# Side-chain requirements of a minibinder against a gammaproteobacterial DNA polymerase

The surface covered by the binder combines loops, a short stretch of strand and a hydrophobic helical patch, together with both ends of the target chain. It belongs to a DNA-directed DNA polymerase from Gammaproteobacteria, possibly a single domain of the enzyme. The binder, 72 residues long, starts out facing it mainly through its second and third helices. All structures and binding effects described here come from computed models of the complex, not from measurement.

Target sequence: MNNPHWAQCHFVVVDVEGNGQSPQEIIELAIVPISDKQIGRPRSWLIRPQKSVTERATQIHGISDGDLSGSPSHEEVADDIRMELGTSIVVGHNVSIDTQLMRRQLGDWHPTAILDTLKLARYVRPGQGSYSLDALISAYNLKIDPSQRHRASGDAMVTAELFLALAIELDQNSQLDLLALAQIAGSSEDPYIQSQQRSLF

Starting binder sequence: MESKEKELIAEELRLMLEEAEKILKKPPSPKLERLYKKIQYALKNPDEYDYSQLVFYYYLMQALIEELKKKQ

Computed backbone of the complex, before any changes:
């Protein structure tokens, strides 16, 4: 009997950018693997939407319809993306927004758990004033090229660094198992956690 | 080695799913149904999971069964 220590697990950090429409369509998706506390090689996709990218969305992430004209549709890349996700534990910042979009456009995949660095940060640093990605980047002195903020690969990379910093800070006695981590950081989409979840019954 | 250990955990998970259904005695909530389907998928596709992922599911199911027994 041994609950797996969190560092023995495989994680994929995800981030998506949208075209700004209602409903949103994914135009950029990044996956950053983590194994043995090491950030692996990121993968990213530009994805051609059915509806154009709004000007407001372009002002945020810098991606225009022209940048996407040669890119595949979500249907053309969905299998590749699902294969990269596998059954790995998903991590993201305020991640339920991303995973809901991903399920709608890319279809279901089978993550072992879904963890939210926003929830983890609230637990690890309860007096932090703001839990936005920018605030936490500053609080942990994380390095990011400012031109990469609001791009899926840049945001996924810095979220991966944030996740490691938070988990290491929480795991001072080297006893943090995956179940305990999931009870703290589990996304609302992932309601397996025992806490006050009377609705599970 | 790992394959044998995974087979043992998978059998425990099957028994735990059966036990949970017997204790519940009513249709599961939507959230509980999603958990059941997630574990059922792992049992049908064990090669997609490593040992530590299945051990995590074992402890999730153990906690669920303990909660269900408290409501009896």
């Amino acid at each position: 009997m041994n609950n797996p220590h969190w560092a023995q697990c495989h994680f994929v950090v995800v981030d998506v950018e949208g075209n700004g429409q209602s409903p949103q369509e994914i135009i950029e998706l990044a996956i950053v693997p983590i194994s043995d506390k090491q950030i692996g090689r990121p993968r990213s996709w530009l994805i051609r939407p059915q509806k154009s990218v709004t000007e407001r969305a372009t002002q945020i992430h810098g991606i225009s319809d022209g940048d996407l004209s040669g890119s595949p549709s979500h249907e053309e890349v969905a299998d590749d993306i699902r294969m990269e996700l596998g059954t790995s534990i998903v991590v993201g910042h305020n991640v339920s927004i991303d995973t809901q979009l991903m399920r709608r456009q890319l279809g279901d995949w089978h993550p072992t758990a879904i963890l939210d660095t926003l929830k983890l940060a609230r637990y690890v640093r309860p007096g932090q004033g703001s839990y936005s990605l920018d605030a936490l980047i500053s609080a942990y002195n994380l390095k990011i090229d400012p031109s990469q903020r609001h791009r899926a690969s840049g945001d996924a990379m810095v979220t991966a660094e944030l996740f490691l910093a938070l988990a290491i800070e929480l795991d001072q006695n080297s006893q943090l198992d995956l179940l305990a981590l999931a009870q703290i950081a589990g996304s609302s989409e992932d309601p397996y956690i025992q806490s006050q979840q009377r609705s599970l019954f | 080695m790992e394959s044998k250990e995974k087979e043992l955990i998978a059998e425990e998970l099957r028994l735990m799913l059966e036990e949970a259904e017997k204790i519940l005695k009513k249709p599961p909530s939507p959230k509980l149904e999603r958990l059941y389907k997630k574990i059922q998928y792992a049992l049908k596709n064990p090669d997609e999971y490593d040992y530590s992922q299945l051990v995590f599911y074992y402890y999730l199911m153990q906690a669920l069964i303990e909660e269900l027994k408290k409501k009896q």

Each variant is built on, and compared with, the best design up to that point, called the working design.

## 1. F56→V

With F56→V, in the binder's third helix, predicted binding is much weaker. Phenylalanine spans target T112 and A113 and the helical residues L178, L179 and A182. Valine keeps only L178 of these and touches target P4, while binder Y59 loses target M1. The short, branched side chain appears unable to cover this patch.

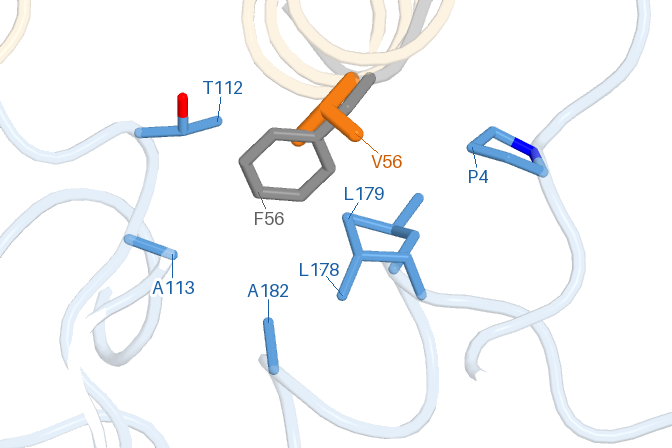
F56→V near target P4, T112, A113, L178, L179 and A182, with the old side chain gray, the new one orange and target residues blue. In every panel, a dashed line is a polar contact in that particular model; the text goes by what most predictions agree on, which may be fewer bonds.

## 2. F56→M

F56→M also sharply reduces predicted binding. The complex cannot be modelled reliably, so methionine's contacts are unknown. Although hydrophobic and longer than valine, it is flexible and lacks a flat ring, which suggests that the patch around target L178 and L179 selects for shape as well as hydrophobicity.

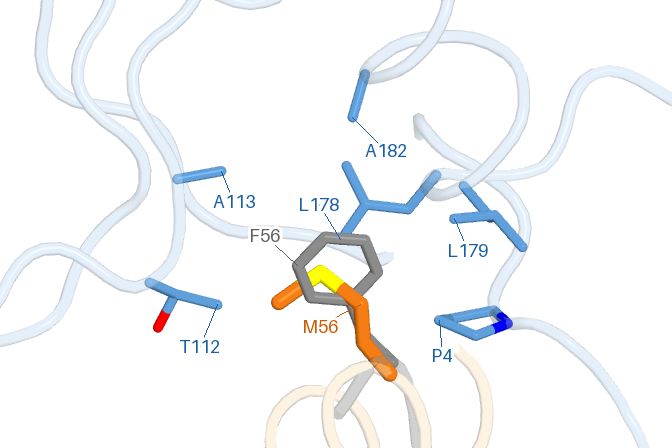
F56→M overlaid on the earlier pose, beside target T112, L178, L179 and A182.

## 3. K31→Y

The second-helix substitution K31→Y leaves predicted binding far weaker. Lysine lies against target P191 and hydrogen-bonds to target S199. A rigid aromatic group may be a poor replacement for this slender chain with a polar tip, but the variant has no dependable binding orientation in which to check.

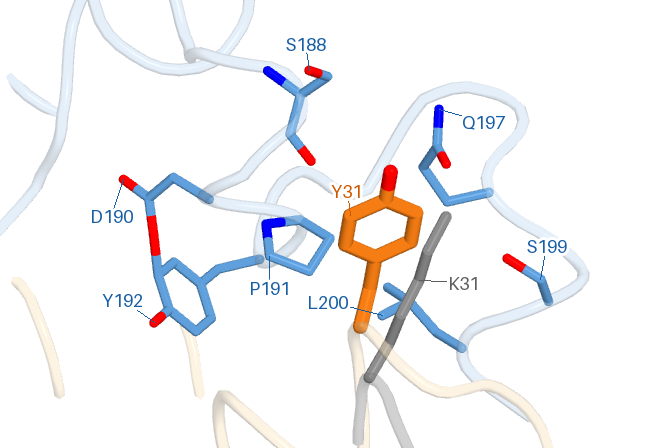
K31→Y overlaid on the earlier pose, near target P191, Y192 and S199.

## 4. F56→W

Predicted binding is greatly reduced by F56→W. The binder's placement becomes uncertain, plausibly because the larger indole does not fit where phenylalanine sits between target T112 and L179. Smaller, more flexible and bulkier side chains have all fared poorly here, and F56 stays.

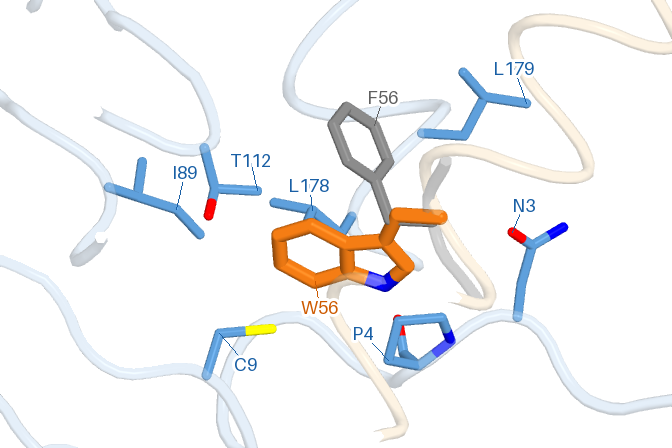
F56→W overlaid on the earlier pose, among target P4, C9, I89, T112, L178 and L179.

## 5. L35→D

L35→D, in the second helix, gives much weaker predicted binding. Leucine rests against target Y192, whereas no trustworthy arrangement emerges for aspartate. A short carboxylate probably offers the ring too little nonpolar surface and is costly to remove from water. The starting sequence remains the working design.

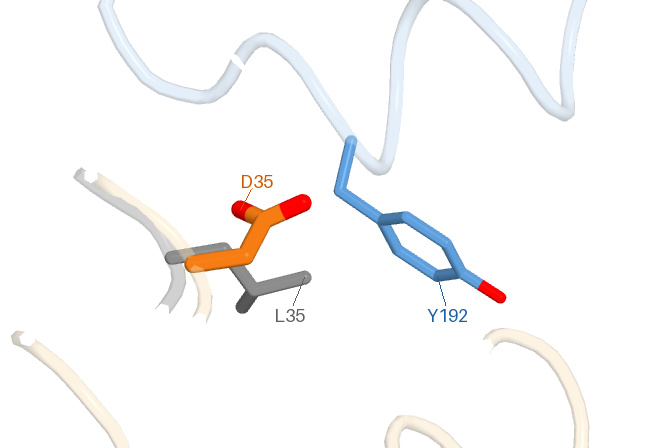
L35→D with target Y192.

## 6. S52→N

With S52→N, early in the third helix, predicted binding is improved. Asparagine preserves serine's packing against target P4 and adds a hydrogen bond to the backbone of target Q8. The longer reach of its amide may explain the gain, which comes even though binder Y59 loses contact with target M1. This variant becomes the working design.

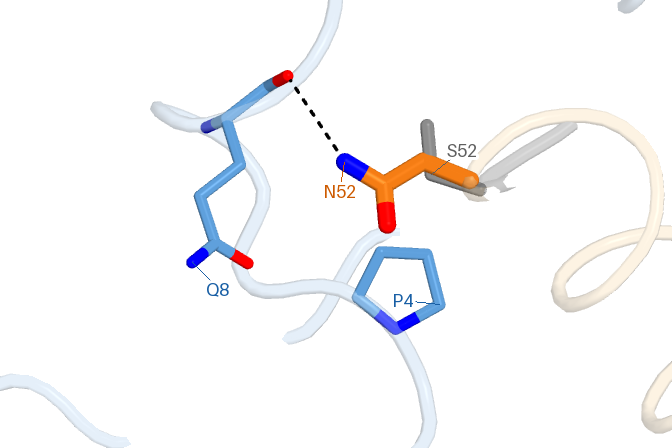
S52→N beside target P4 and Q8.

## 7. K38→P

K38→P, in the second helix, reduces predicted binding. Lysine forms a hydrogen bond to the backbone of target T112 and a salt bridge with target D190. Proline instead touches target P191, while binder R34 and L35 gain contacts with target Q194 and S195, respectively. This packing apparently fails to compensate for a residue that cannot donate a hydrogen bond and tends to distort helices.

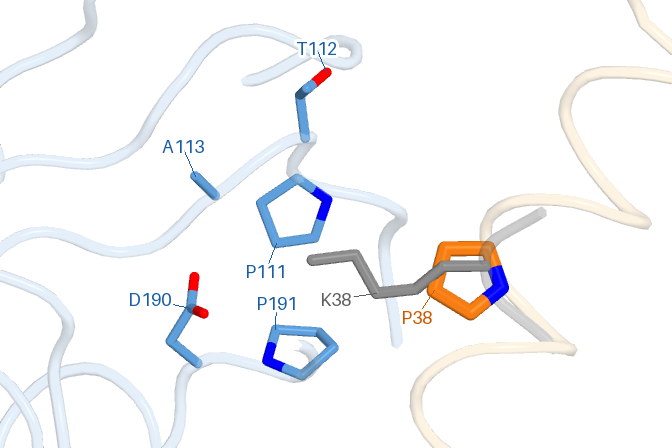
K38→P near target T112, D190 and P191.

## 8. R34→K

Predicted binding is far weaker after R34→K. Arginine, on the second helix, lies against target P191, and the lysine variant cannot be placed with confidence. Since both residues are positive, the broad guanidinium group may matter more than charge, although the known contact hardly explains so large an effect.

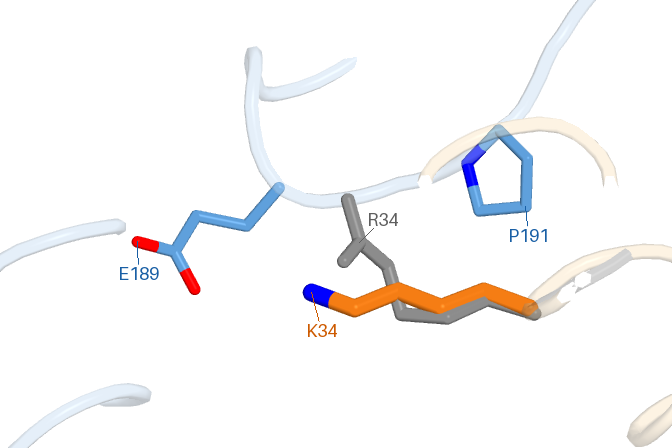
R34→K overlaid on the earlier pose, beside target E189 and P191.

## 9. K38→F + L60→M

Together, K38→F + L60→M greatly reduce predicted binding. In the working design, K38 makes polar links to target T112 and D190, and L60, on the third helix, nestles against target L179, Y192 and I193. The variant yields no reliable complex. Lost polar bonding, a poorer hydrophobic fit or both could be responsible, and neither substitution is kept.

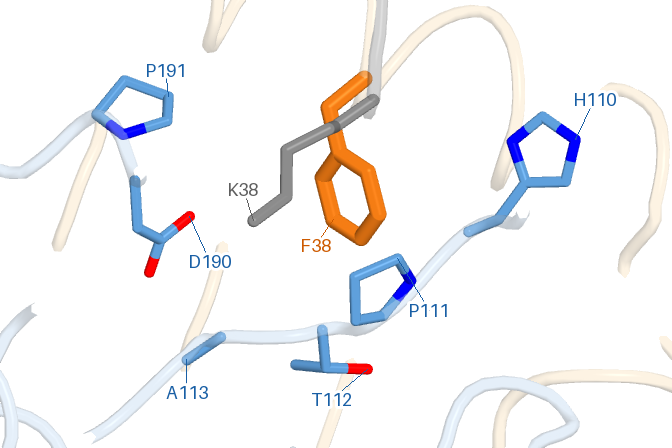
K38→F overlaid on the earlier pose, near target H110, T112 and D190.

## 10. L64→I

L64→I, in the third helix, makes predicted binding much weaker. Leucine contacts target I193, whereas isoleucine contacts target Y192, and the binder as a whole sits differently. The two residues are isomers, so moving the branch closer to the backbone seems enough to disturb the fit against this loop.

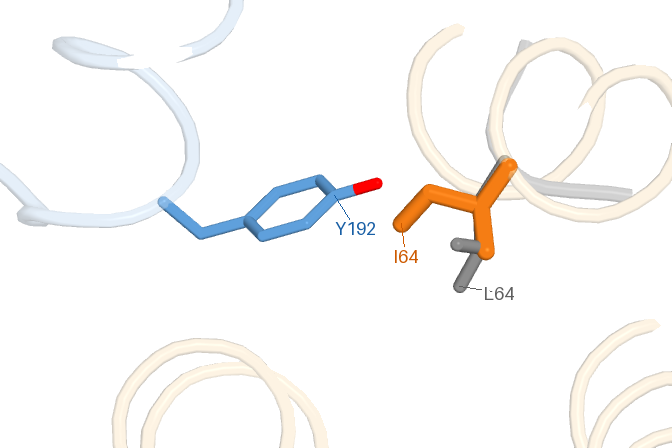
L64→I beside target Y192, with the earlier binder overlaid on the new pose.

## 11. K38→N

Predicted binding is stronger with K38→N. Lysine's links to target T112 and D190 give way to packing against target H110 and hydrogen bonds to H110 and the backbone of target P111. Binder K31 also gains a hydrogen bond to the target S188 backbone and packing against target E189, although binder R34 now approaches the similarly charged target R103. The salt bridge is evidently dispensable, and a compact amide seems well matched to this loop. N38 joins N52 in the working design.

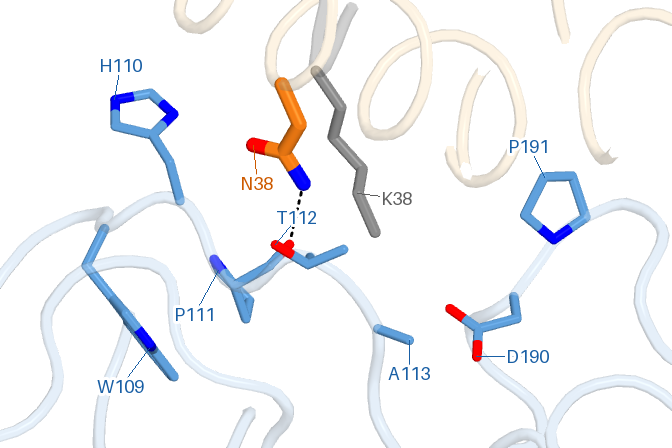
K38→N among target H110, P111, T112 and D190.

## 12. L68→E

After L68→E, late in the third helix, predicted binding is reduced. Leucine touches the target's terminal F201, but glutamate finds no lasting partner, and binder L35 loses a contact with target P191. A carboxylate is probably ill suited to the neighbourhood of this aromatic chain end, so leucine is retained.

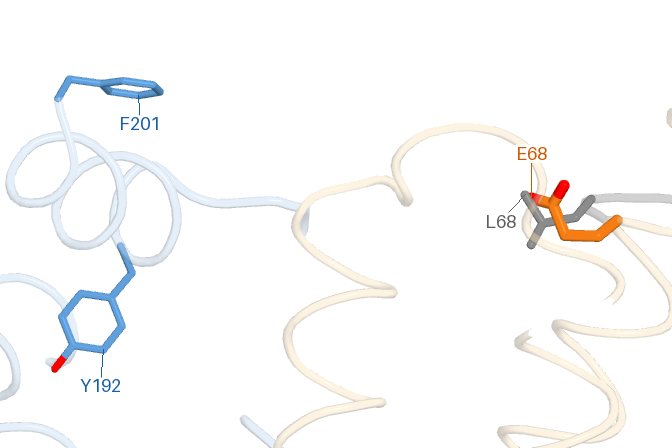
L68→E with target Y192 and F201.

## 13. K71→G

K71→G leaves predicted binding essentially unchanged. Lysine, at the end of the third helix, only grazes target L200, and glycine makes no persistent contact. Binder L68 also loses target F201 at no evident cost, hinting that L68→E suffers from more than lost packing there. The working design keeps K71.

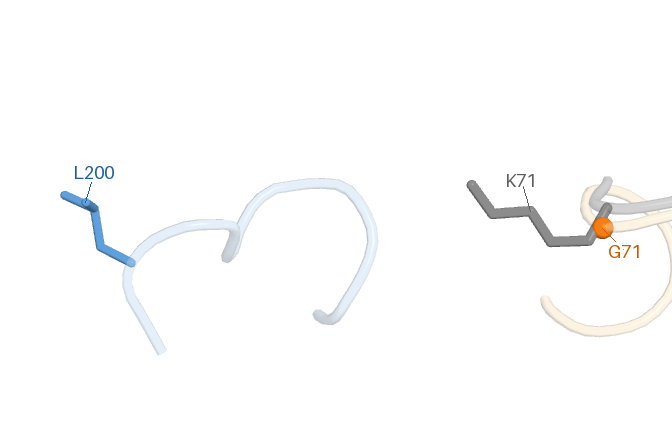
K71→G near target L200.

## 14. E48→K + A63→W

The pair E48→K + A63→W improves predicted binding. Binder position 48, in a loop, hydrogen-bonds to target T87 through its backbone with either side chain. In the third helix, A63 has no stable contact, whereas tryptophan reaches target L200. The bond from binder N52 to the target Q8 backbone, which had lapsed, also returns. Added hydrophobic packing is a plausible cause, but its effect cannot be separated from the charge reversal at 48. Both substitutions enter the working design.

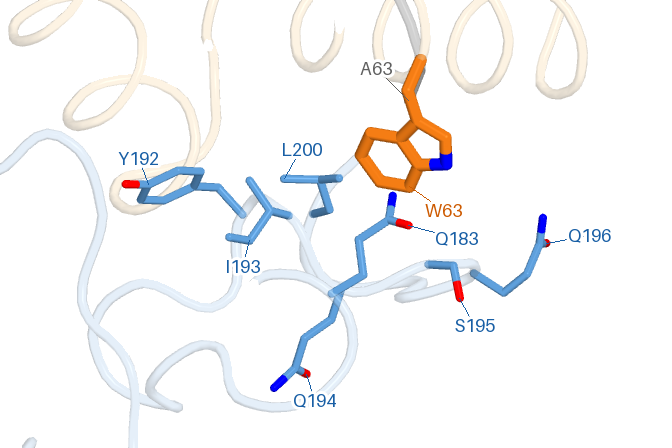
A63→W among target Q183, Y192, I193, Q196 and L200.

## 15. Y59→D

Predicted binding is weaker with Y59→D. In the working design, this third-helix tyrosine lies along target M1, N2 and N3 and hydrogen-bonds to the M1 backbone. Aspartate touches and hydrogen-bonds to N3 alone. That local bond seems a poor exchange for a ring covering the target's N-terminus.

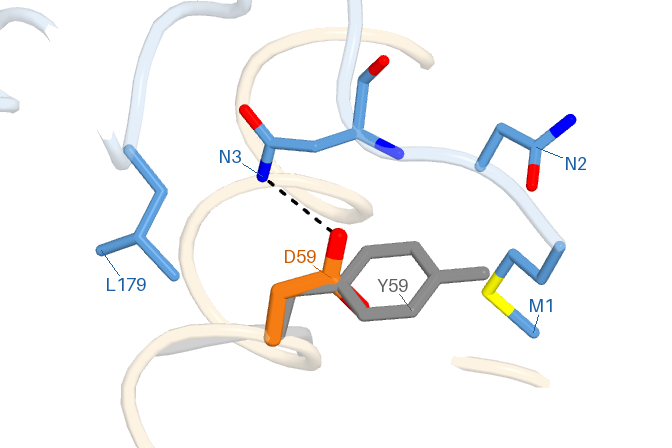
Y59→D near target M1, N2, N3 and L179.

## 16. Y41→W + F56→Y

Combining Y41→W + F56→Y reduces predicted binding. On the second helix, tryptophan rests against target H110 as tyrosine does, while Y56 keeps phenylalanine's partners except target A113. Binder N38 loses its hydrogen bond to target H110, binder Y59 loses packing against target M1, and binder R34 trades a backbone bond at target E189 for contact with target P191. Extra bulk at either site may shift the interface, and neither substitution is adopted.

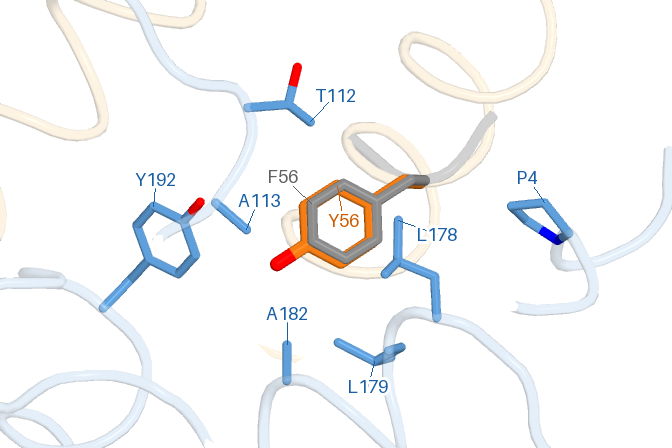
F56→Y among target T112, A113, L178, L179 and A182.

## 17. Y57→I + E67→R

Y57→I + E67→R, both in the third helix, give weaker predicted binding. Tyrosine sits against target T112, which isoleucine scarcely reaches. Glutamate lies against target F201, whereas arginine merely brushes target Q197. Packing thins at both sites, so either substitution could account for the decline.

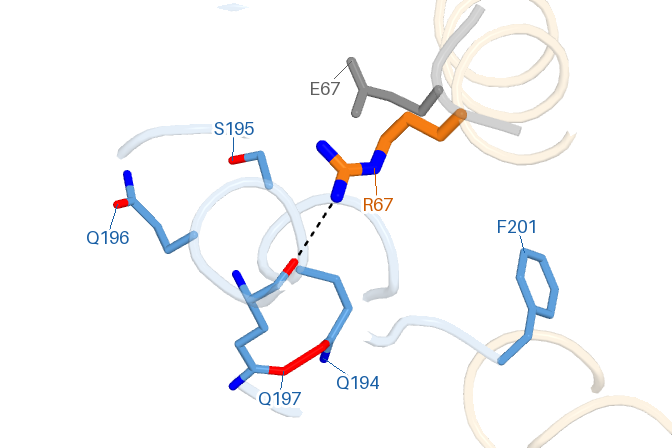
E67→R near target Q194, Q196, Q197 and F201.

## The resulting design and the target's preferences

The best design overall is variant 14, which carries K38→N + E48→K + S52→N + A63→W. Its predicted binding is much stronger than that of the starting design, and its interface is modelled with confidence.

Final binder sequence: MESKEKELIAEELRLMLEEAEKILKKPPSPKLERLYKNIQYALKNPDKYDYNQLVFYYYLMQWLIEELKKKQ

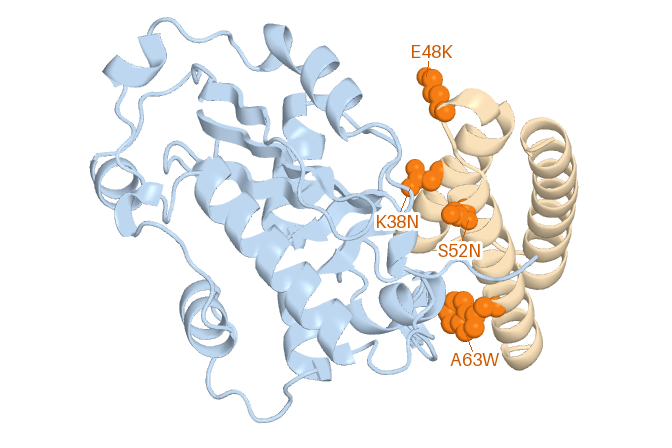
The whole final complex, with the target pale blue, the binder pale orange and side chains that differ from the start shown as orange spheres.

The predictions favour a closely fitted hydrophobic face on the binder's third helix. Phenylalanine is the best residue tested at 56, bridging target T112 and A113 to the helix bearing L178, L179 and A182. Binder Y59 covers the target's N-terminus, L60 meets target L179, Y192 and I193, and leucine is preferred over the replacements tried at binder positions 35, 64 and 68. Binder W63 extends the face to target L200, though it is tested only alongside K48.

Around this face, the models favour amides that reach the target backbone: binder N38 at target P111 and N52 at target Q8, with the unvaried Q53 similarly bonded to target T87. They also favour keeping binder K31 and R34 beside the target loop containing E189 and P191. They argue against resizing F56, placing carboxylates at nonpolar or aromatic contacts, and putting proline at position 38. Even conservative exchanges need caution, since R34→K and L64→I each greatly reduce predicted binding.